# Substitutions in a nanobody modelled against Clonostachys EthD

Target, the ethyl tert-butyl ether degradation protein EthD from Clonostachys: MATVTVIYPSGHKFDLDYYLNTHMPLVAREWGSAGLTGYEVVQFTEGGAYQIQAVLKWTSLDAWNKASKDVVLGDIPNFTTAPATLLTGEYKQAITL

Starting nanobody (VHH): EVQLVESGGGVVQPGGSLRLSCAASGFTFSKSYMYWYRQAAGIERELIASILTNGKTDYVDSVKGRFTISRDNSENTMYLQMNSLRAEDTGLYYCARIPEGRFLTTPSERESSDYWGQGTLVTVSS

This is the structural model for those sequences.
């Protein structure tokens, strides 16, 4: 189990309604059969360096690396122009209390 | 070989103007997203302006209305017109590229010069 985390910088235009209602559904359609198992979107509180985080849950980093990305990447200009920070990792623990 | 060369930096008084240029070679300029970053001493590089391949632009809030990014694909050159300069605009100004079709992610400062220029210094002082 792996995560791909995408974090967008504060102070730049970000169309959150498009992101939630158009972009992320597109992501789910494109990657749902390729190894994406879920996602979470967080809007951060004001005053920090980042405004939006998406955590993409994948079966493996290999599945992420192999997934076709053209459709999803082509949609990014519809909600932001600022480059994100992209972090990949493996789950070590996930607990629900 | 990819090259990005910034120019146009200098010393200017508060309220003054400067125009920065980023001359590009060794890649298909018209198929790259282009960016200006600045770095004040002791701080990480900050994205300040963006221009995409379709001409769409954006700016960080602190420079909006004062700075204008533009590109000339026939000259493989990007520009930053900086007006109403303030002391806090002092720093090293870098151009950067992200090829269309790559993840829209900031290249690390440790990555090759293929993605970053060398920088041009802007000093705003009285």
């Amino acid at each position: 189990m792996a995560t791909v985390t995408v974090i967008y910088p504060s102070g730049h235009k970000f169309d959150l309604d498009y992101y939630l209602n158009t972009h992320m559904p597109l992501v789910a359609r494109e990657w749902g059969s390729a190894g994406l198992t879920g996602y979470e979107v967080v809007q951060f509180t004001e005053g920090g360096a980042y405004q939006i985080q998406a955590v993409l849950k994948w079966t493996s980093l290999d599945a992420w690396n192999k997934a076709s990305k053209d459709v999803v990447l082509g949609d990014i200009p519809n909600f932001t122009t600022a480059p994100a920070t992209l972090l990949t990792g493996e789950y070590k623990q996930a607990i629900t209390l | 070989e990819v090259q990005l060369v910034e120019s146009g930096g200098g010393v200017v008084q508060p309220g003054g103007s400067l125009r920065l240029s980023c001359a590009a070679s060794g890649f298909t300029f018209s198929k790259s997203y282009m960016y200006w970053y600045r770095q004040a001493a002791g701080i990480e590089r900050e994205l300040i302006a963006s221009i995409l391949t379709n001409g769409k632009t954006d700016y960080v809030d602190s420079v909006k209305g004062r700075f204008t990014i533009s590109r000339d694909n026939s000259e493989n050159t990007m520009y930053l017109q900086m007006n109403s300069l303030r002391a806090e605009d002092t720093g090293l100004y870098y151009c950067a590229r992200i090829p269309e079709g790559r993840f829209l992610t900031t290249p690390s400062e440790r990555e090759s010069s293929d993605y970053w220029g060398q920088g041009t210094l802007v000093t705003v002082s009285s």

The site on EthD comprised a stretch from Pro9 to Lys13, helical residues including Leu73, Ile76 and Pro77, and a loop from Thr81 to Ala84 leading into a strand from Thr85 to Leu87. Numbering is sequential along each chain and follows no antibody scheme.

All structures and effects on binding described here were computed, and none was measured. Each design was built from, and compared with, the best one so far, called the working design. Substitutions always refer to the nanobody.

## 1. p.Tyr59Phe

The CDR2 substitution p.Tyr59Phe left predicted binding essentially unchanged. The starting nanobody could not be placed reliably on EthD, and Phe59, lacking the tyrosine hydroxyl, only grazed target Gly11 and His12. The starting sequence remained the working design.

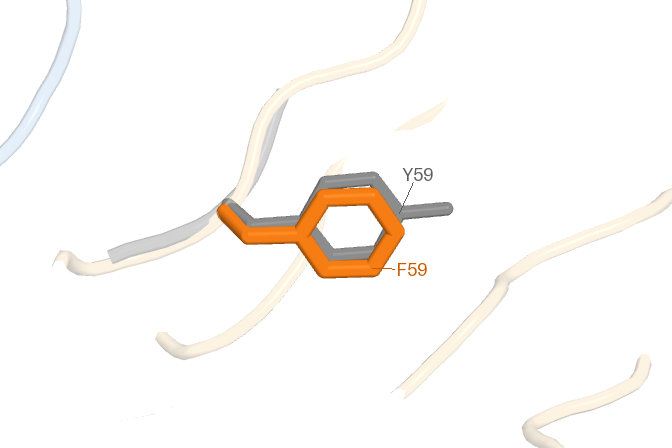
Close-up of p.Tyr59Phe, with the old side chain gray and the new one orange; target residues, blue elsewhere, are too distant to be drawn. The close-ups each come from a single predicted structure, whose polar contacts are dashed; the discussion ignores those that don't recur across predictions.

## 2. p.Asp58Thr and p.Leu104Ile

Combining p.Asp58Thr in CDR2 with p.Leu104Ile in CDR3 had a negative predicted effect. The pair removed a charge and moved a side-chain branch closer to the backbone, but without a dependable pose before or after, no contact could explain the decline.

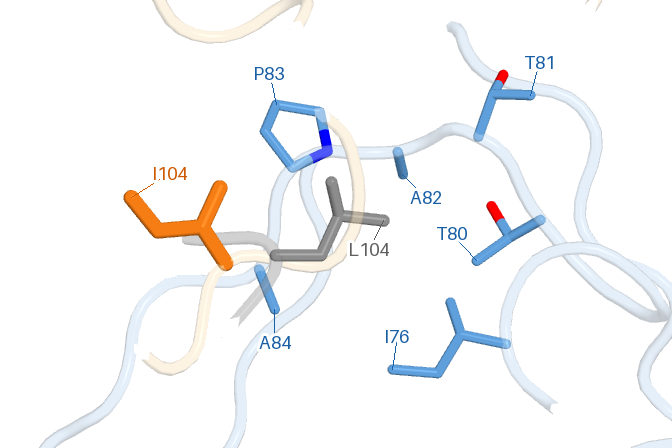
The p.Leu104Ile substitution beside target Ile76 and Thr80 to Ala84.

## 3. p.Leu104Tyr

With p.Leu104Tyr, predicted binding was much stronger. The previously uncertain complex took on a defined arrangement, with nanobody Tyr104 resting against target Leu73, Ala84 and Leu86. Its broad aromatic ring probably suited this nonpolar patch spanning helix, loop and strand. This became the working design.

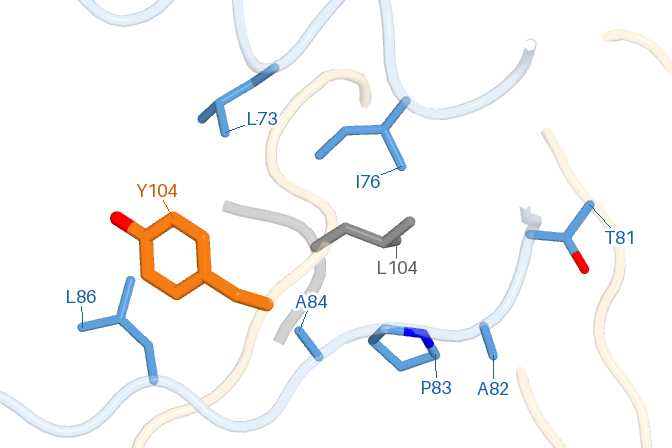
The p.Leu104Tyr substitution among target residues including Leu73, Ile76, Ala84 and Leu86.

## 4. p.Phe103Gly and p.Thr105Val

The predicted effect of p.Phe103Gly with p.Thr105Val, both in CDR3, was positive. Gly103 gave up the phenylalanine's packing against target Ile76 and Pro77 but kept its backbone hydrogen bond to Ala84. Val105, like the threonine, bonded backbone to backbone with target Ala84 and Leu86. Nanobody Ile98 lost contact with target Pro83.

Glycine's flexibility or valine's preference for extended conformations may have eased the backbone pairing, but neither substitution was tested alone. Both joined Tyr104 in the working design.

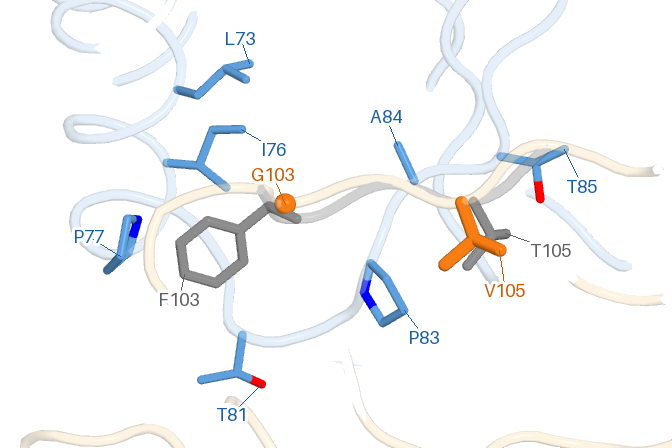
The p.Phe103Gly and p.Thr105Val substitutions near target Ile76, Pro77, Ala84 and Thr85.

## 5. p.Tyr104Leu and p.Thr106Pro

Together, p.Tyr104Leu and p.Thr106Pro in CDR3 made predicted binding much weaker. Leu104 still reached target Leu73 and Leu86, added Ile76, and exchanged packing on Ala84 for a backbone hydrogen bond. Thr106 had skimmed target Leu86, whereas Pro106 lay against Pro83. Nanobody Ile98 regained target Pro83, and nanobody Val60 lost target Gly11. These changes suggested that CDR3 had slipped along the site, which either substitution could have caused. Neither was kept.

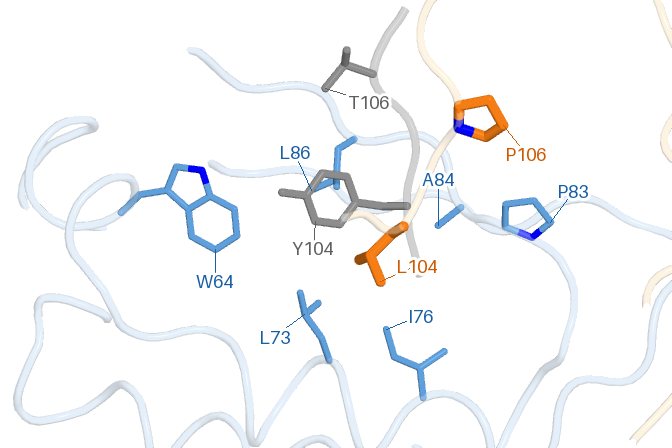
The p.Tyr104Leu and p.Thr106Pro substitutions with target Leu73, Ile76, Pro83, Ala84 and Leu86.

## 6. p.Ser50Ile and p.Arg110Thr

A strongly negative predicted effect followed p.Ser50Ile in CDR2 and p.Arg110Thr in CDR3. Ser50 had nestled against target Thr81 and hydrogen-bonded to it, while Arg110 had bonded to target Thr85. The variant had no reliable placement. Isoleucine's bulk and lack of a hydroxyl may have mattered, although its contribution was not isolated.

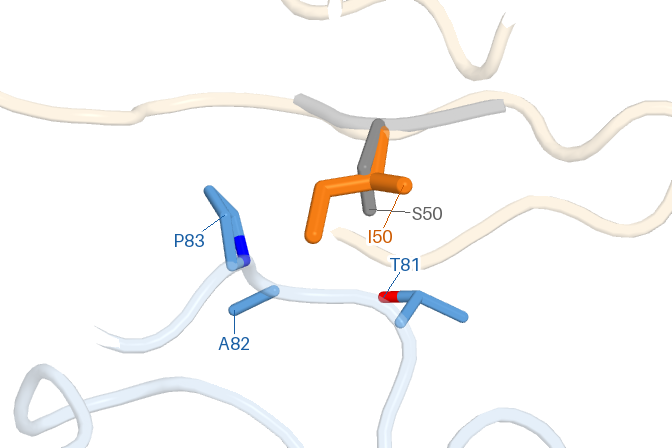
The p.Ser50Ile substitution overlaid on the earlier design's pose, beside target Thr81, Ala82 and Pro83.

## 7. p.Tyr35Arg

Predicted binding was far weaker after p.Tyr35Arg in CDR1. Tyr35 had hydrogen-bonded to the backbone of target Thr81 and leaned on Pro83; with arginine, no credible pose emerged. A flexible, charged side chain probably could not replace a ring that both covered the proline and positioned a hydroxyl.

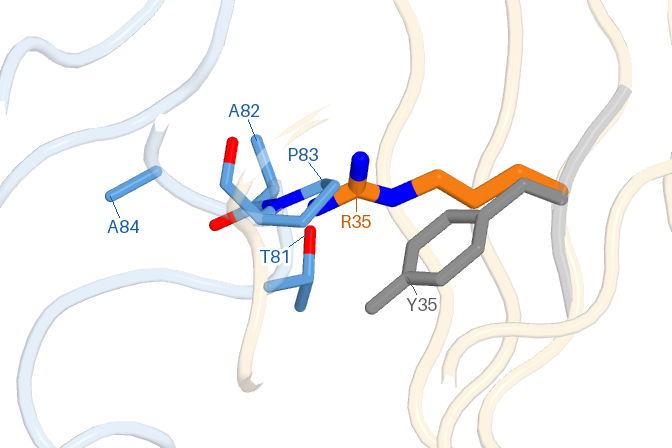
The p.Tyr35Arg substitution superimposed on the earlier design's pose, with target Thr81 to Ala84.

## 8. p.Tyr104Val and p.Arg110Gln

The design carrying p.Tyr104Val and p.Arg110Gln showed much weaker predicted binding. Val104 left the tyrosine's patch for target Ile76 and Pro83 and formed a backbone hydrogen bond with Ala84. Gln110 lost the bond to target Thr85 and found no lasting partner, and nanobody Pro107 also parted from Thr85. A new hydrogen bond from nanobody Asp58 to target Thr81 and packing of nanobody Ile98 against target Pro83 did not compensate.

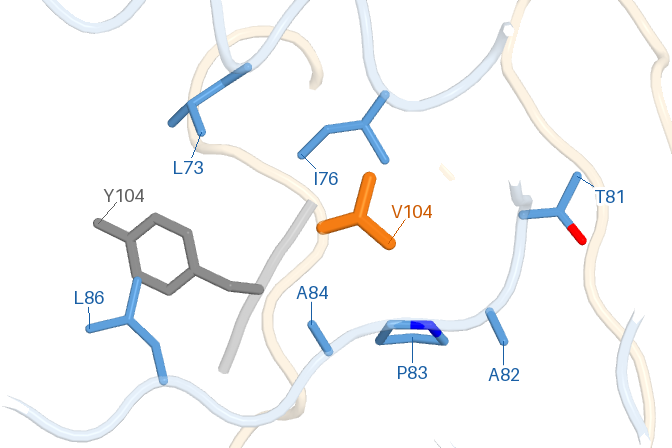
The p.Tyr104Val substitution near target Leu73, Ile76, Pro83, Ala84 and Leu86.

## 9. p.Thr57Tyr and p.Arg102Tyr

Introducing p.Thr57Tyr in CDR2 and p.Arg102Tyr in CDR3 had a large negative predicted effect. Both positions stayed peripheral: residue 57 brushed target Thr81 before and after, and residue 102 kept a faint contact with target Leu73 while losing that with Ile76.

The cost may have been indirect. Nanobody Lys56 stopped packing against target Thr81, and target Ala84 lost both its backbone bond to nanobody Gly103 and its packing with Tyr104. New contacts, from nanobody Tyr104 to target Ile76 and from nanobody Leu47 and Ile98 to target Pro83, did not offset this.

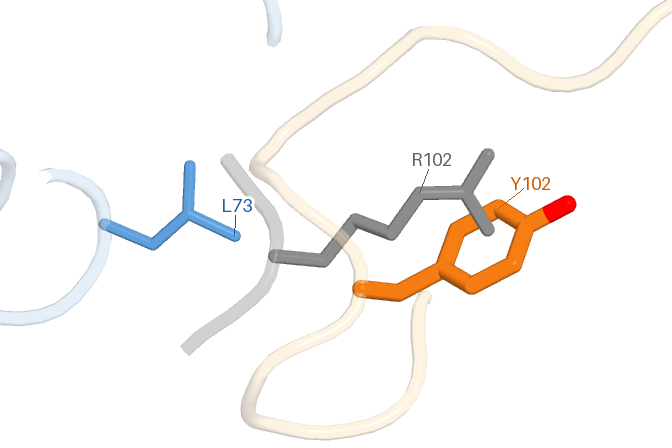
The p.Arg102Tyr substitution beside target Leu73.

## 10. p.Tyr104Val

On its own, p.Tyr104Val made predicted binding far weaker. Where tyrosine had covered target Leu73, Ala84 and Leu86, valine left the pose unresolved, probably because it was too short to span the patch. This substitution could therefore have been enough to explain the loss in design 8.

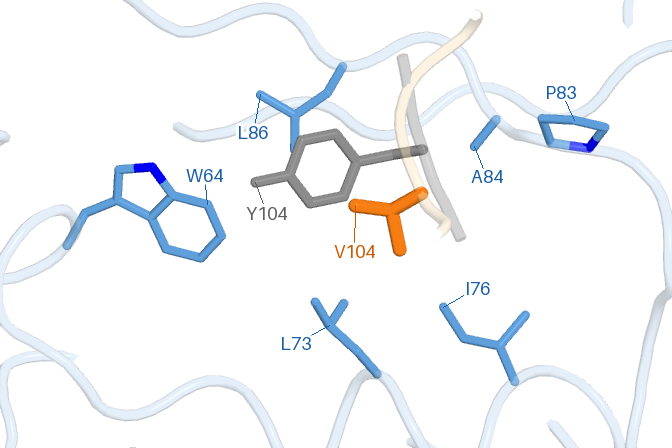
The p.Tyr104Val substitution with target Trp64, Leu73, Ile76, Pro83, Ala84 and Leu86.

## 11. p.Arg110Ile

The predicted effect of p.Arg110Ile was roughly neutral. The arginine's hydrogen bond to target Thr85 gave way to a glancing contact, suggesting that the bond contributed little. The working design retained Arg110.

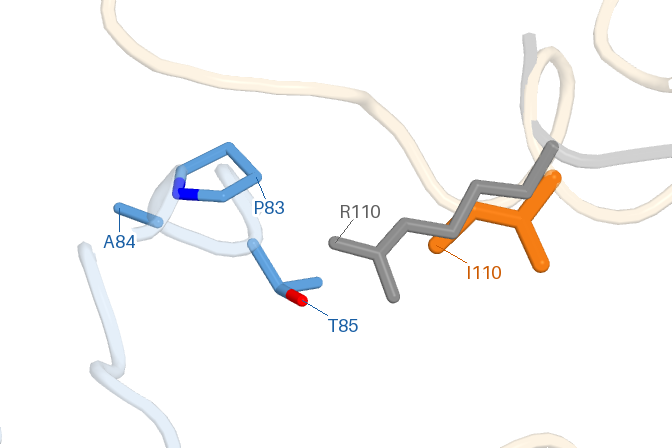
The p.Arg110Ile substitution next to target Pro83, Ala84 and Thr85.

## 12. p.Gly103Asp

Much weaker predicted binding resulted from p.Gly103Asp. Asp103 preserved the backbone bond to target Ala84 and added packing against Ile76. Nanobody Ile98 regained target Pro83, but nanobody Tyr35 lost its bond to the target Thr81 backbone. Placing a carboxylate against a nonpolar side chain probably carried a desolvation cost that neither glycine nor phenylalanine had paid.

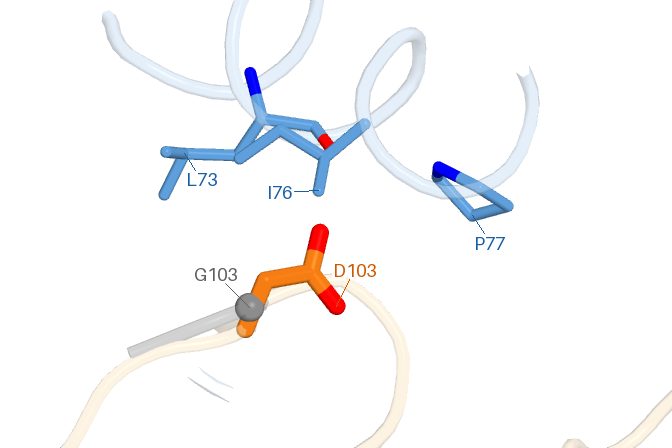
The p.Gly103Asp substitution facing target Leu73, Ile76 and Pro77.

## 13. p.Leu52Tyr and p.Tyr104Ile

For p.Leu52Tyr in CDR2 with p.Tyr104Ile, the predicted effect was sharply negative. Leu52 had sat against target Pro77 and Thr81, and Tyr104 against its nonpolar patch, but the variant could not be positioned with confidence. The result matched those of other aliphatic residues at position 104, so the role of Tyr52 remained unknown.

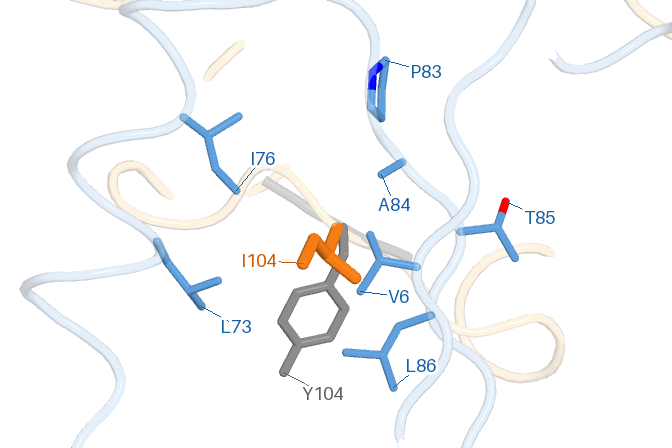
The p.Tyr104Ile substitution among target residues including Val6, Leu73, Ala84 and Leu86.

## 14. p.Ser50Met and p.Tyr59Thr

The CDR2 pair p.Ser50Met and p.Tyr59Thr left predicted binding much weaker. Met50 pressed against target His12 and Thr81 without the serine's hydrogen bond, and Thr59 lost the tyrosine's light touch on target Gly11 and His12. Nanobody Tyr35 and Leu47 lost hydrogen bonds to target Thr81 and His12, respectively, and nanobody Leu52 no longer packed against Thr81. The longer methionine may have crowded this region, although Thr59 could also have contributed.

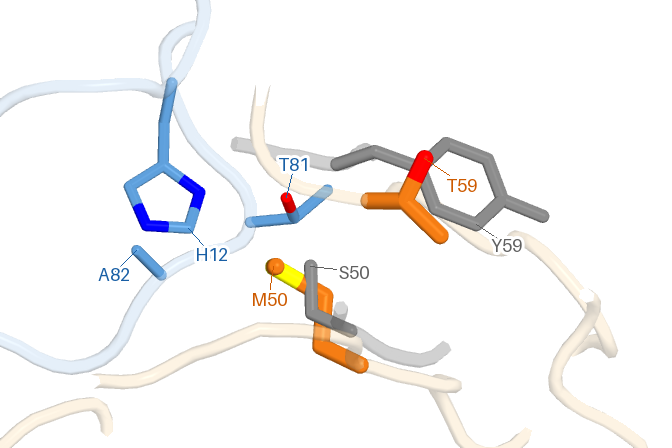
The p.Ser50Met and p.Tyr59Thr substitutions with target His12, Thr81 and Ala82.

## 15. p.Tyr33Ala

Predicted binding was weaker with p.Tyr33Ala in CDR1. Tyr33 had made only marginal contact with target Pro77, and alanine made no stable contact. Nanobody Ile98 regained target Pro83, while nanobody Tyr35 lost its bond to the target Thr81 backbone, so the Tyr33 ring may have helped to position its neighbours.

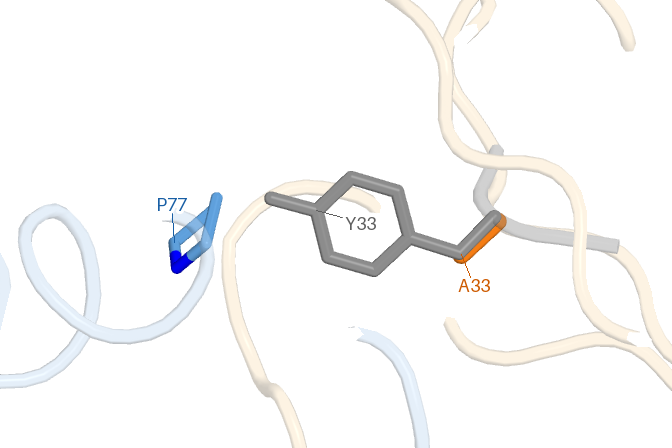
The p.Tyr33Ala substitution near target Pro77.

## 16. p.Thr106Pro and p.Arg110Pro

Pairing p.Thr106Pro with p.Arg110Pro had a strongly negative predicted effect. Thr106 had only grazed target Leu86, and the Arg110 bond to target Thr85 had appeared dispensable, yet the variant lacked a trustworthy pose. Proline restricts the backbone and removes its amide hydrogen, so either substitution may have distorted CDR3.

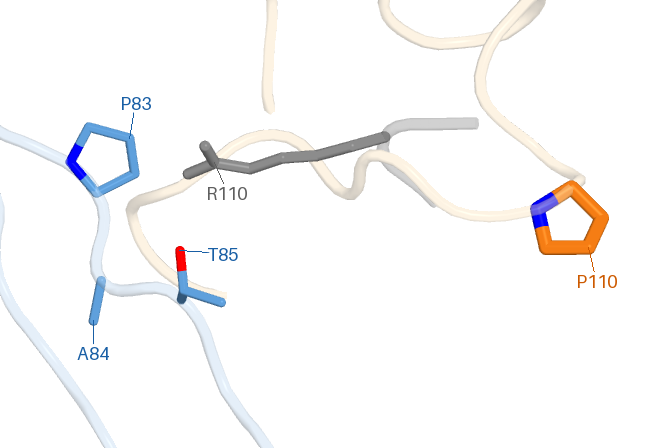
The p.Arg110Pro substitution placed on the earlier design's pose, with target Pro83, Ala84 and Thr85.

## The best design and what the predictions favored

Design 4, carrying p.Phe103Gly, p.Leu104Tyr and p.Thr105Val, was the best overall, with a confidently modelled interface and much stronger predicted binding than the start.

Final sequence: EVQLVESGGGVVQPGGSLRLSCAASGFTFSKSYMYWYRQAAGIERELIASILTNGKTDYVDSVKGRFTISRDNSENTMYLQMNSLRAEDTGLYYCARIPEGRGYVTPSERESSDYWGQGTLVTVSS

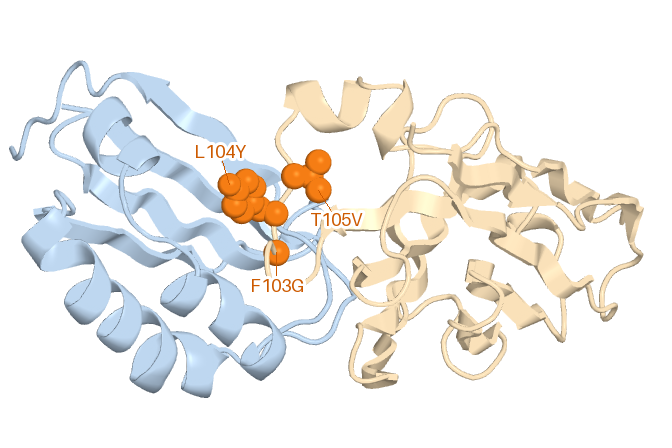
The whole final complex, with EthD pale blue, the nanobody pale orange and the side chains that differ from the start as orange spheres.

Most clearly, the predictions favored tyrosine at nanobody position 104, lying across target Leu73, Ala84 and Leu86; no other aromatic residue was tried there. Flanking it, Gly103 and Val105, favored as a pair, matched their backbones to the target's at Ala84 and Leu86, while nanobody Pro107 covered target Thr85 and Leu87.

Around target Thr81, the favored nanobody supplied a ring and hydroxyl at Tyr35, a small polar side chain at Ser50 and nonpolar packing at Leu52, with Tyr33 as possible support. Its Lys56 and Asp58 bonded to the backbones of target Pro77 and Lys13, and its framework residues Leu47, Val60 and Asp61 engaged the target loop at Gly11 and His12, although none of these was tested alone.

Phenylalanine at nanobody position 59 and isoleucine at 110 were tolerated without gain. The predictions disfavored aliphatic residues at 104, aspartate at 103, arginine at 35 and alanine at 33. On the evidence of paired substitutions only, they also argued against larger nonpolar residues at 50, tyrosines at 57 and 102, and prolines at 106 and 110.